Client: My target is a Brochothrix protein containing an FeS cluster biogenesis domain. Where does my 84-residue minibinder meet it?

Target: MNITMSQAVVDSLCVGATTKVITLYYTYESLNSCSCSDAGLFILSCSNAPLAPYDRPLKRSYPPVFTNVFSLTFMEEEMVLTRDSASGRLILSGQSGILSPNVKVLTHN

Starting binder: PSRIRDRFEIRYRDDDGQVRYAEYDGEIDLDRRRIIIRRPGSDRPVVVYFDGDPRNIFAVDGRPLSREDRAAARFLAKLVAKLQ

Predicted structure:
Amino acid sequence: MNITMSQAVVDSLCVGATTKVITLYYTYESLNSCSCSDAGLFILSCSNAPLAPYDRPLKRSYPPVFTNVFSLTFMEEEMVLTRDSASGRLILSGQSGILSPNVKVLTHN
Amino acid sequence: PSRIRDRFEIRYRDDDGQVRYAEYDGEIDLDRRRIIIRRPGSDRPVVVYFDGDPRNIFAVDGRPLSREDRAAARFLAKLVAKLQ
């Protein structure tokens, strides 16, 4: 399983000299008190090390990309990460088409 | 495999309005139509069964699920739908 991304995408995600590891995972956000708007999404972070609990590497990704077993269920064997020029949003695509039209990027502290 | 285990997180807003992350241990058992979730360090797992439609999940013990537990269970239910 592999994710292709351009160096320009890598640079935009990994601003700064020290951050070279990507964590990419699928989760739910439950961010309002009524929980009627829970949604599944892909989240991405670039950091110095994989974020716990996401310690499973994708085989041939550069920079290294880490995830978990559950997130692999929503991924495909060949994926591409691109930035939409009109909106600036990250798009995760697979062989079947768009897997996520808006990958959420977390600024990790 | 009919039984899958992993660790994962969900994002939620607590009662004070702060965004928090909840980490879970999770198990899906397709043969038993069962989802188990547990917070690390907790000895009280939440067991949820689904009745043939993985989007129709319910707690066995009759206790209301917390917001974060419900989100974690719904995440695994979506994953069950992908596995079937």
């Amino acid at each position: 399983m592999n994710i292709t991304m351009s160096q320009a995408v890598v640079d935009s995600l990994c601003v700064g000299a020290t951050t070279k590891v990507i964590t990419l995972y699928y989760t739910y956000e439950s961010l309002n008190s009524c929980s009627c708007s829970d949604a599944g999404l892909f989240i991405l972070s670039c950091s110095n090390a994989p974020l716990a609990p996401y310690d499973r590497p994708l085989k041939r990704s550069y920079p290294p990309v880490f995830t978990n077993v559950f997130s692999l269920t929503f991924m495909e064997e060949e994926m591409v990460l691109t930035r939409d020029s009109a909106s600036g949003r990250l798009i995760l695509s697979g062989q079947s088409g768009i897997l996520s039209p808006n990958v959420k990027v977390l600024t990790h502290n | 495999p009919s039984r899958i285990r992993d660790r994962f997180e969900i994002r939620y807003r607590d009662d004070d309005g702060q965004v928090r992350y909840a980490e879970y241990d999770g198990e899906i058992d397709l043969d038993r139509r069962r989802i188990i979730i547990r917070r690390p360090g907790s000895d009280r797992p939440v067991v949820v069964y689904f009745d043939g439609d993985p989007r129709n999940i319910f707690a066995v013990d009759g206790r209301p699920l917390s917001r974060e537990d419900r989100a974690a269970a719904r995440f695994l239910a979506k994953l069950v739908a992908k596995l079937q």

Consultant: The binder's first strand runs along target residues T27 to L31 and past P53 and Y54. That strand and the binder's helix also meet a helical patch on the target: V69, F70, T73 and F74. All structures and binding changes here are computed, not measured, with outcomes reflecting how a prediction model scores each interface. Each trial is compared with the parent, the best design so far.

Client: What does the binder swap D6→Y do?

Consultant: It scores far below the parent. D6, on the first strand, hydrogen-bonds to target N68 and the backbone of V69 and F70. The variant cannot be placed reliably, but a bulky tyrosine probably cannot reproduce a short carboxylate's bonds.

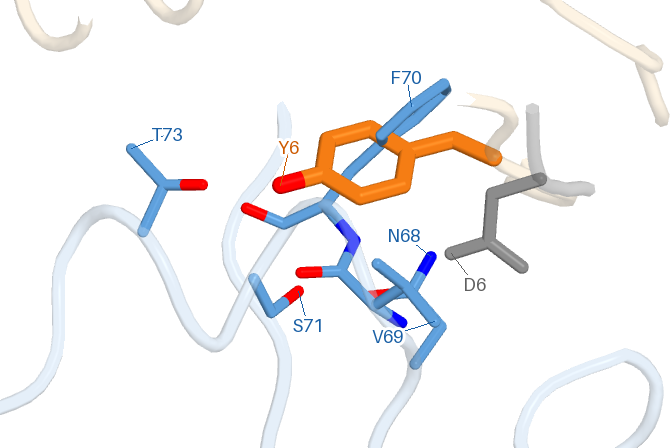
D6→Y overlaid on the parent's pose, with the old side chain gray, the new one orange, and target residues including N68, V69 and F70 blue. The close-ups each come from a single predicted structure, whose polar contacts are dashed; the text counts only contacts that most of the models share.

Client: And D6→M + R70→I + F75→Q + K82→L?

Consultant: That scores far below the parent, with no dependable pose. Besides D6, it changes the binder's helix, where R70 grazes target S35, F75 lies against Y26, T27, Y28 and F70, and K82 meets T73 and F74. No single swap can be blamed.

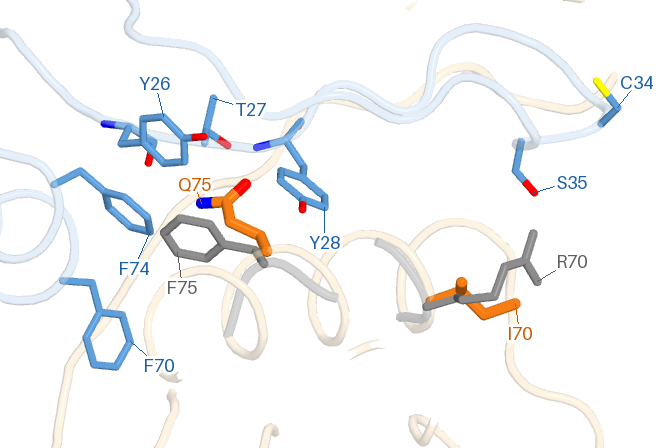
F75→Q and R70→I on the parent's pose, near target Y28, S35 and F70.

Client: How about F8→V + E23→K + A71→T + R74→L?

Consultant: This trial also lands far below. In the parent, binder F8 touches target F70, E23 touches P53, A71 skims Y28, and R74 forms a salt bridge with D38. Leucine cannot keep that charge pair, which may contribute, though the new contacts are uncertain.

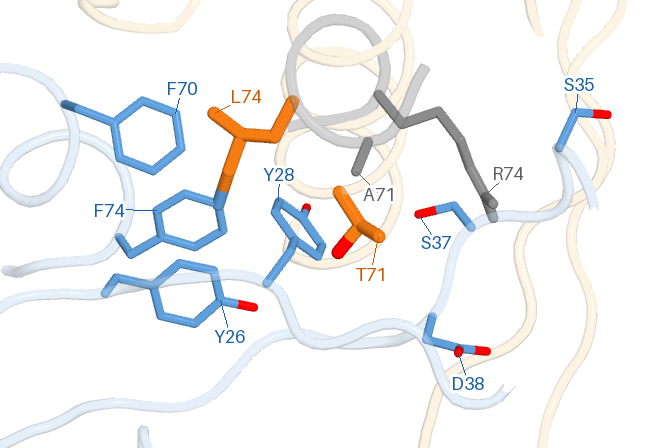
R74→L and A71→T near target Y28, S35 and D38.

Client: What happens with Y12→E?

Consultant: The score falls far below the parent's. Y12, on the first strand, rests against target S30, and the variant has no clear placement. That modest contact hardly explains the drop; perhaps the ring also supports the binder's strand.

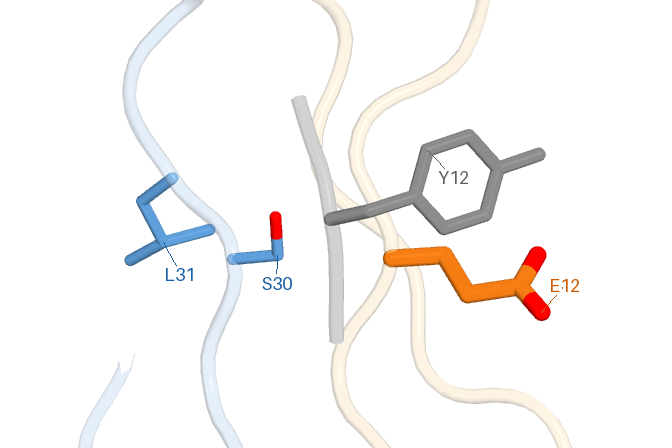
Y12→E on the parent's pose, beside target S30 and L31.

Client: And F8→I?

Consultant: It scores below the parent. Isoleucine still touches target F70, but contacts shift elsewhere. Binder E9 gains a backbone hydrogen bond with target Y28, for example, while binder E9, Y21 and E23 lose their packing against target Y54, L106 and P53, respectively. The smaller, branched side chain may seat the sheet differently.

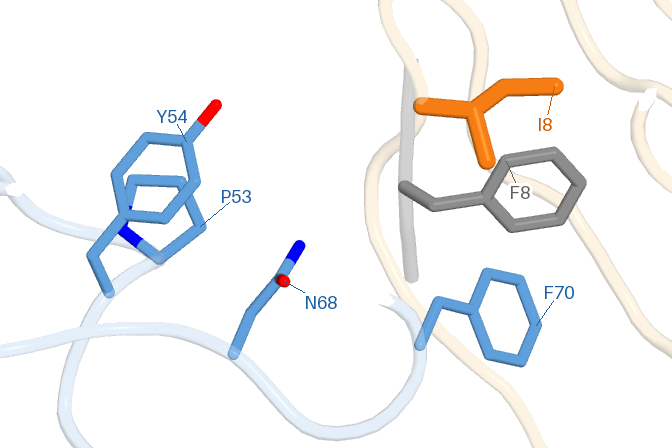
F8→I with target P53, Y54, N68 and F70.

Client: What about D6→V + F8→T + E9→V + R13→N?

Consultant: Together they score far below the parent, leaving the pose unresolved. All lie on the first strand. Beyond the D6 and F8 contacts, they put at risk E9's hydrogen bond to target Y25 and R13's to the backbone of target L31. Their effects cannot be separated.

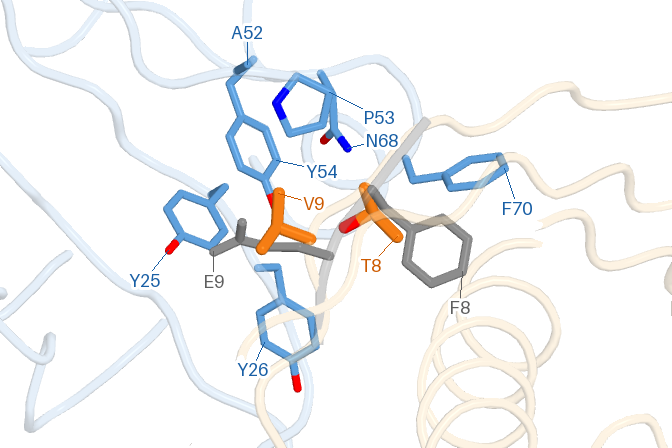
E9→V and F8→T on the parent's pose, near target Y25, Y54 and F70.

Client: How does G26→W fare?

Consultant: It comes in far below the parent. Binder G26, on the second strand, only brushes target F70. No trustworthy pose emerges, but tryptophan may crowd that spot or disturb a backbone shape that glycine allows.

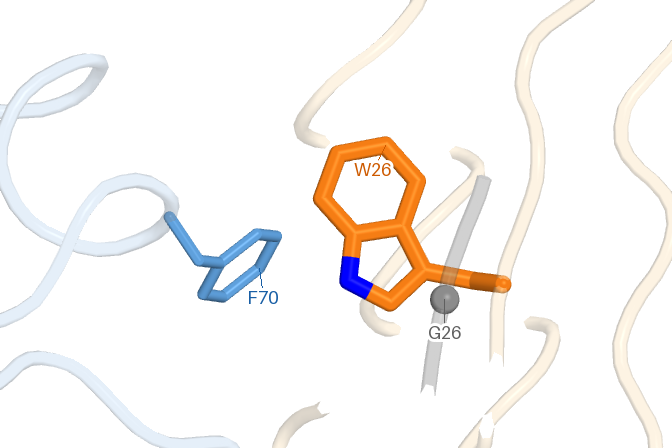
G26→W beside target F70.

Client: And D6→Y + Y12→S + I28→M + R74→Q?

Consultant: This set scores far below, without a reliable placement. It alters binder Y12 beside target S30 and binder I28 at the edge of F70, and removes the charge R74 offers to target D38. D6→Y is damaging alone, so it could be enough to explain this.

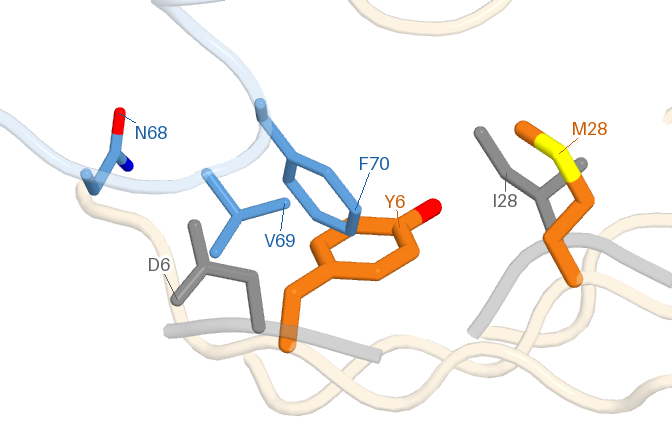
D6→Y and I28→M on the parent's pose, with target N68, V69 and F70.

Client: What does F75→V do?

Consultant: The design scores below the parent. From the binder's helix, valine keeps contact with target T27 and Y28 but loses Y26 and F70. It is hydrophobic, yet probably too short to span this largely aromatic surface.

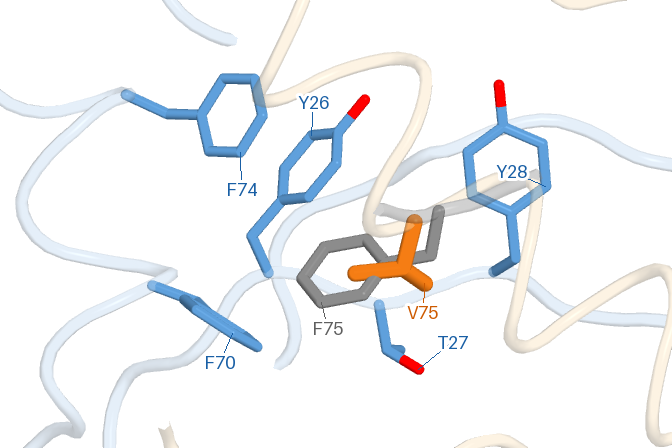
F75→V among target Y26, T27, Y28 and F70.

Client: And F8→L + Y12→Q + F75→Y + K82→V?

Consultant: The result is far below the parent, and its pose is uncertain. Binder F8 and F75 both touch target F70, while Y12 meets S30 and K82 meets T73 and F74. Burying a new hydroxyl at position 75 might be costly, but any of these swaps could contribute.

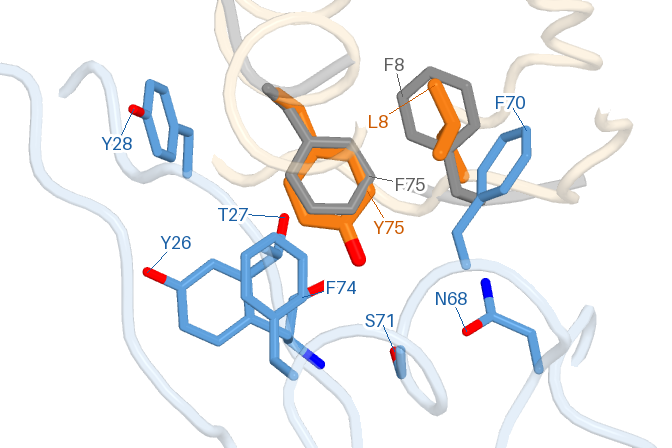
F75→Y and F8→L on the parent's pose, near target Y26, Y28 and F70.

Client: What about F75→M?

Consultant: It scores far above the parent and takes its place. Methionine gives up target Y26 but keeps T27, Y28 and F70. Binder I10 also gains contact with target Y28, and R11 with target L106. Valine and methionine both lose Y26, so the difference plausibly lies in a longer, flexible chain that still reaches F70, perhaps fitting more easily than a rigid ring.

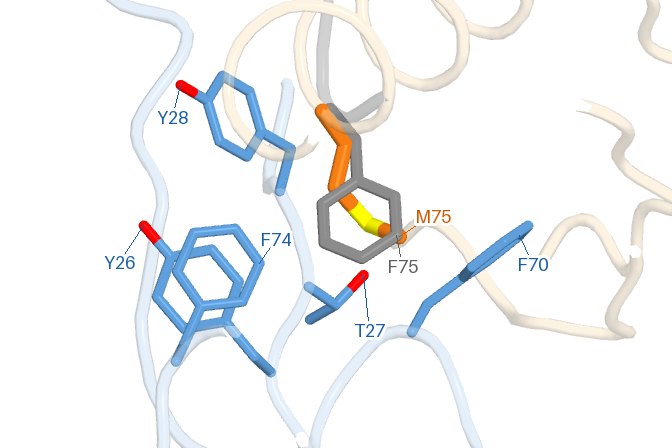
F75→M among target Y26, T27, Y28 and F70.

Client: With M75 carried forward, what does R13→Q do?

Consultant: It scores far below the new parent. Binder R13 pairs backbone to backbone with target S30, leans on L31 and hydrogen-bonds to L31's backbone. Glutamine could in principle do similar things, and without a credible pose the contacts don't explain the drop.

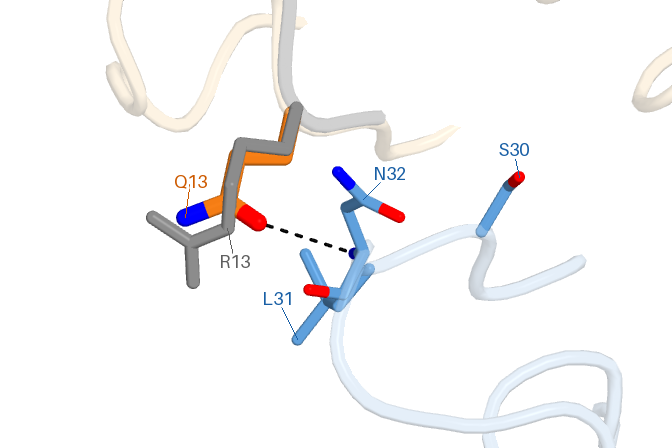
R13→Q beside target S30, L31 and N32.

Client: And Y12→D?

Consultant: That falls far below the parent. The ring that rests on target S30 is gone, and the placement is unclear. Both acidic replacements fare poorly, suggesting that this position needs the ring, dislikes negative charge, or both.

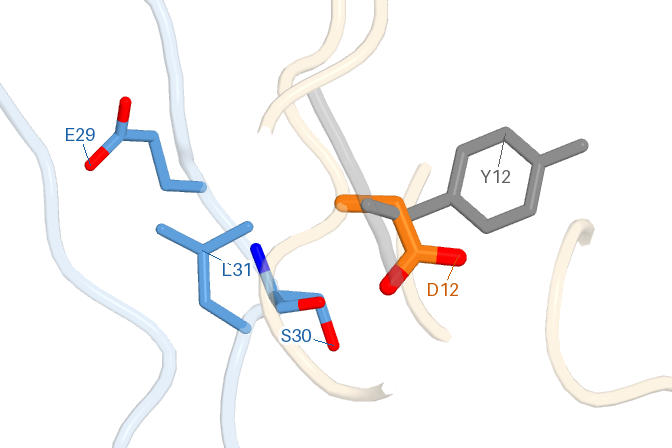
Y12→D on the parent's pose, near target E29, S30 and L31.

Client: How does D6→L do?

Consultant: Its score is far below the parent's, with no settled pose. Leucine is roughly aspartate's shape, but its side chain cannot hydrogen-bond around target N68 and V69. That points to polarity mattering here.

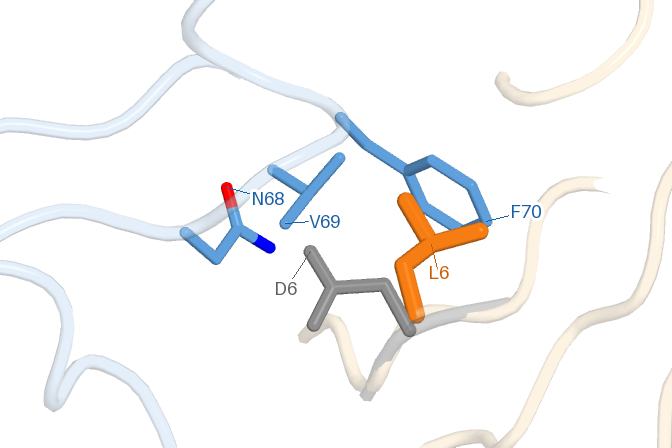
D6→L on the parent's pose, with target N68, V69 and F70.

Client: What about E9→L + R13→Q + I28→V + L79→V?

Consultant: This combination scores above the parent and is carried forward whole. Binder L9 keeps E9's backbone hydrogen bonds to target T27 and Y54 and adds L51 to its contacts with P53 and Y54, a nonpolar patch that plausibly suits leucine. Q13 keeps the pairing with target S30, while its other hydrogen bond moves from the backbone of L31 to that of N32. Binder V28 still only skims target F70, and V79 retains F70 and F74 but loses T73. Meanwhile, binder D6 loses its hydrogen bonds to target N68 and F70.

No swap earns the credit individually. Since R13→Q alone scores far below, its effect seems to depend on the accompanying swaps.

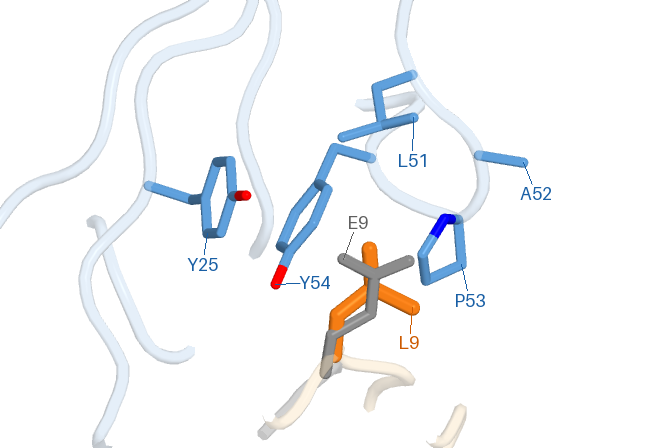
E9→L near target Y25, L51, P53 and Y54.

Client: And F8→R + A71→L + K78→T + K82→R?

Consultant: It ends up far below the new parent and cannot be positioned with confidence. Binder F8 sits against target Y54 and F70, A71 lies near Y28, and both lysines touch F74. A charge among those aromatic rings at position 8 is a plausible problem, though this trial doesn't isolate it.

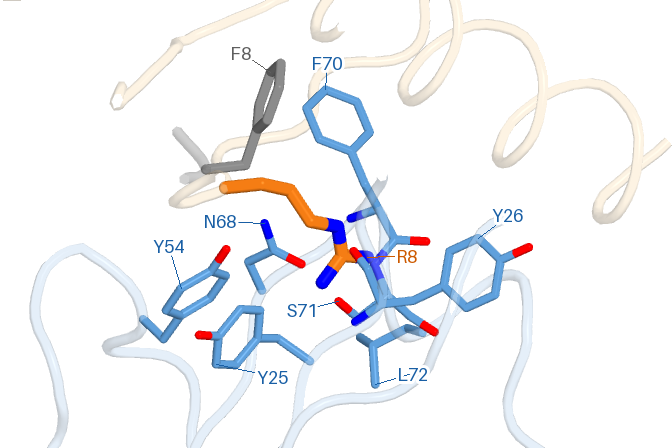
F8→R on the parent's pose, near target Y54, N68 and F70.

Client: What does D6→T do?

Consultant: It scores far below the parent. Here D6 still nestles against target N68, V69 and F70, hydrogen-bonding to V69's backbone. The variant's pose is unreliable, but being small and polar appears insufficient; aspartate's charge or geometry probably matters.

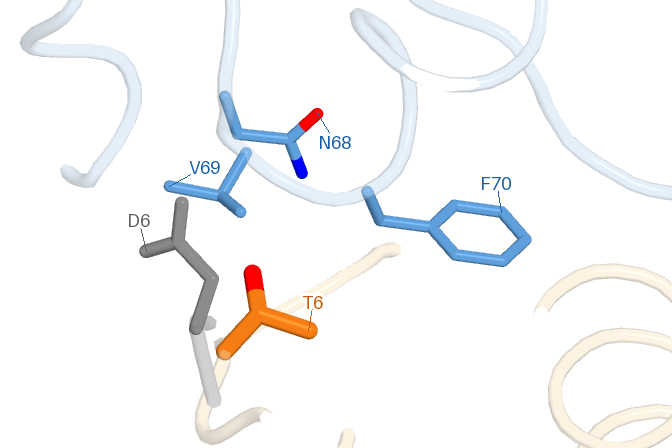
D6→T with target N68, V69 and F70.

Client: Which design is best overall?

Consultant: The one carrying E9→L + R13→Q + I28→V + F75→M + L79→V. It scores far above the start, with a confidently predicted interface.

Its sequence: PSRIRDRFLIRYQDDDGQVRYAEYDGEVDLDRRRIIIRRPGSDRPVVVYFDGDPRNIFAVDGRPLSREDRAAARMLAKVVAKLQ

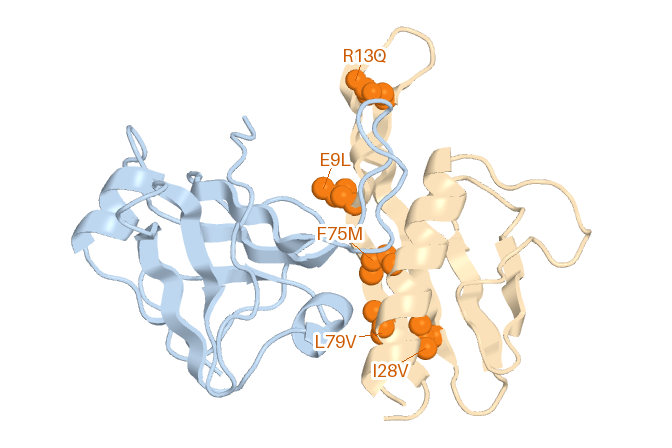
The whole final complex, with the target pale blue, the binder pale orange, and side chains that differ from the start as orange spheres.

Client: So what does this target want from a binder?

Consultant: The predictions favor a strand whose backbone bonds to target T27, S30 and Y54, together with hydrophobic side chains around target F70, supplied by binder I4, F8, M75, L76 and V79. At binder position 75, flexible methionine is preferred to phenylalanine, and both to short valine. They also favor aspartate at 6, phenylalanine at 8 and tyrosine at 12. Leucine at 9, glutamine at 13 and valines at 28 and 79 are supported only as a set. Binder R11 forms a modelled salt bridge with target E29, though no trial tests it.

For predicted binding, avoid replacing D6, shrinking F8, putting an acid at 12 or tryptophan at 26, and making R13→Q on its own.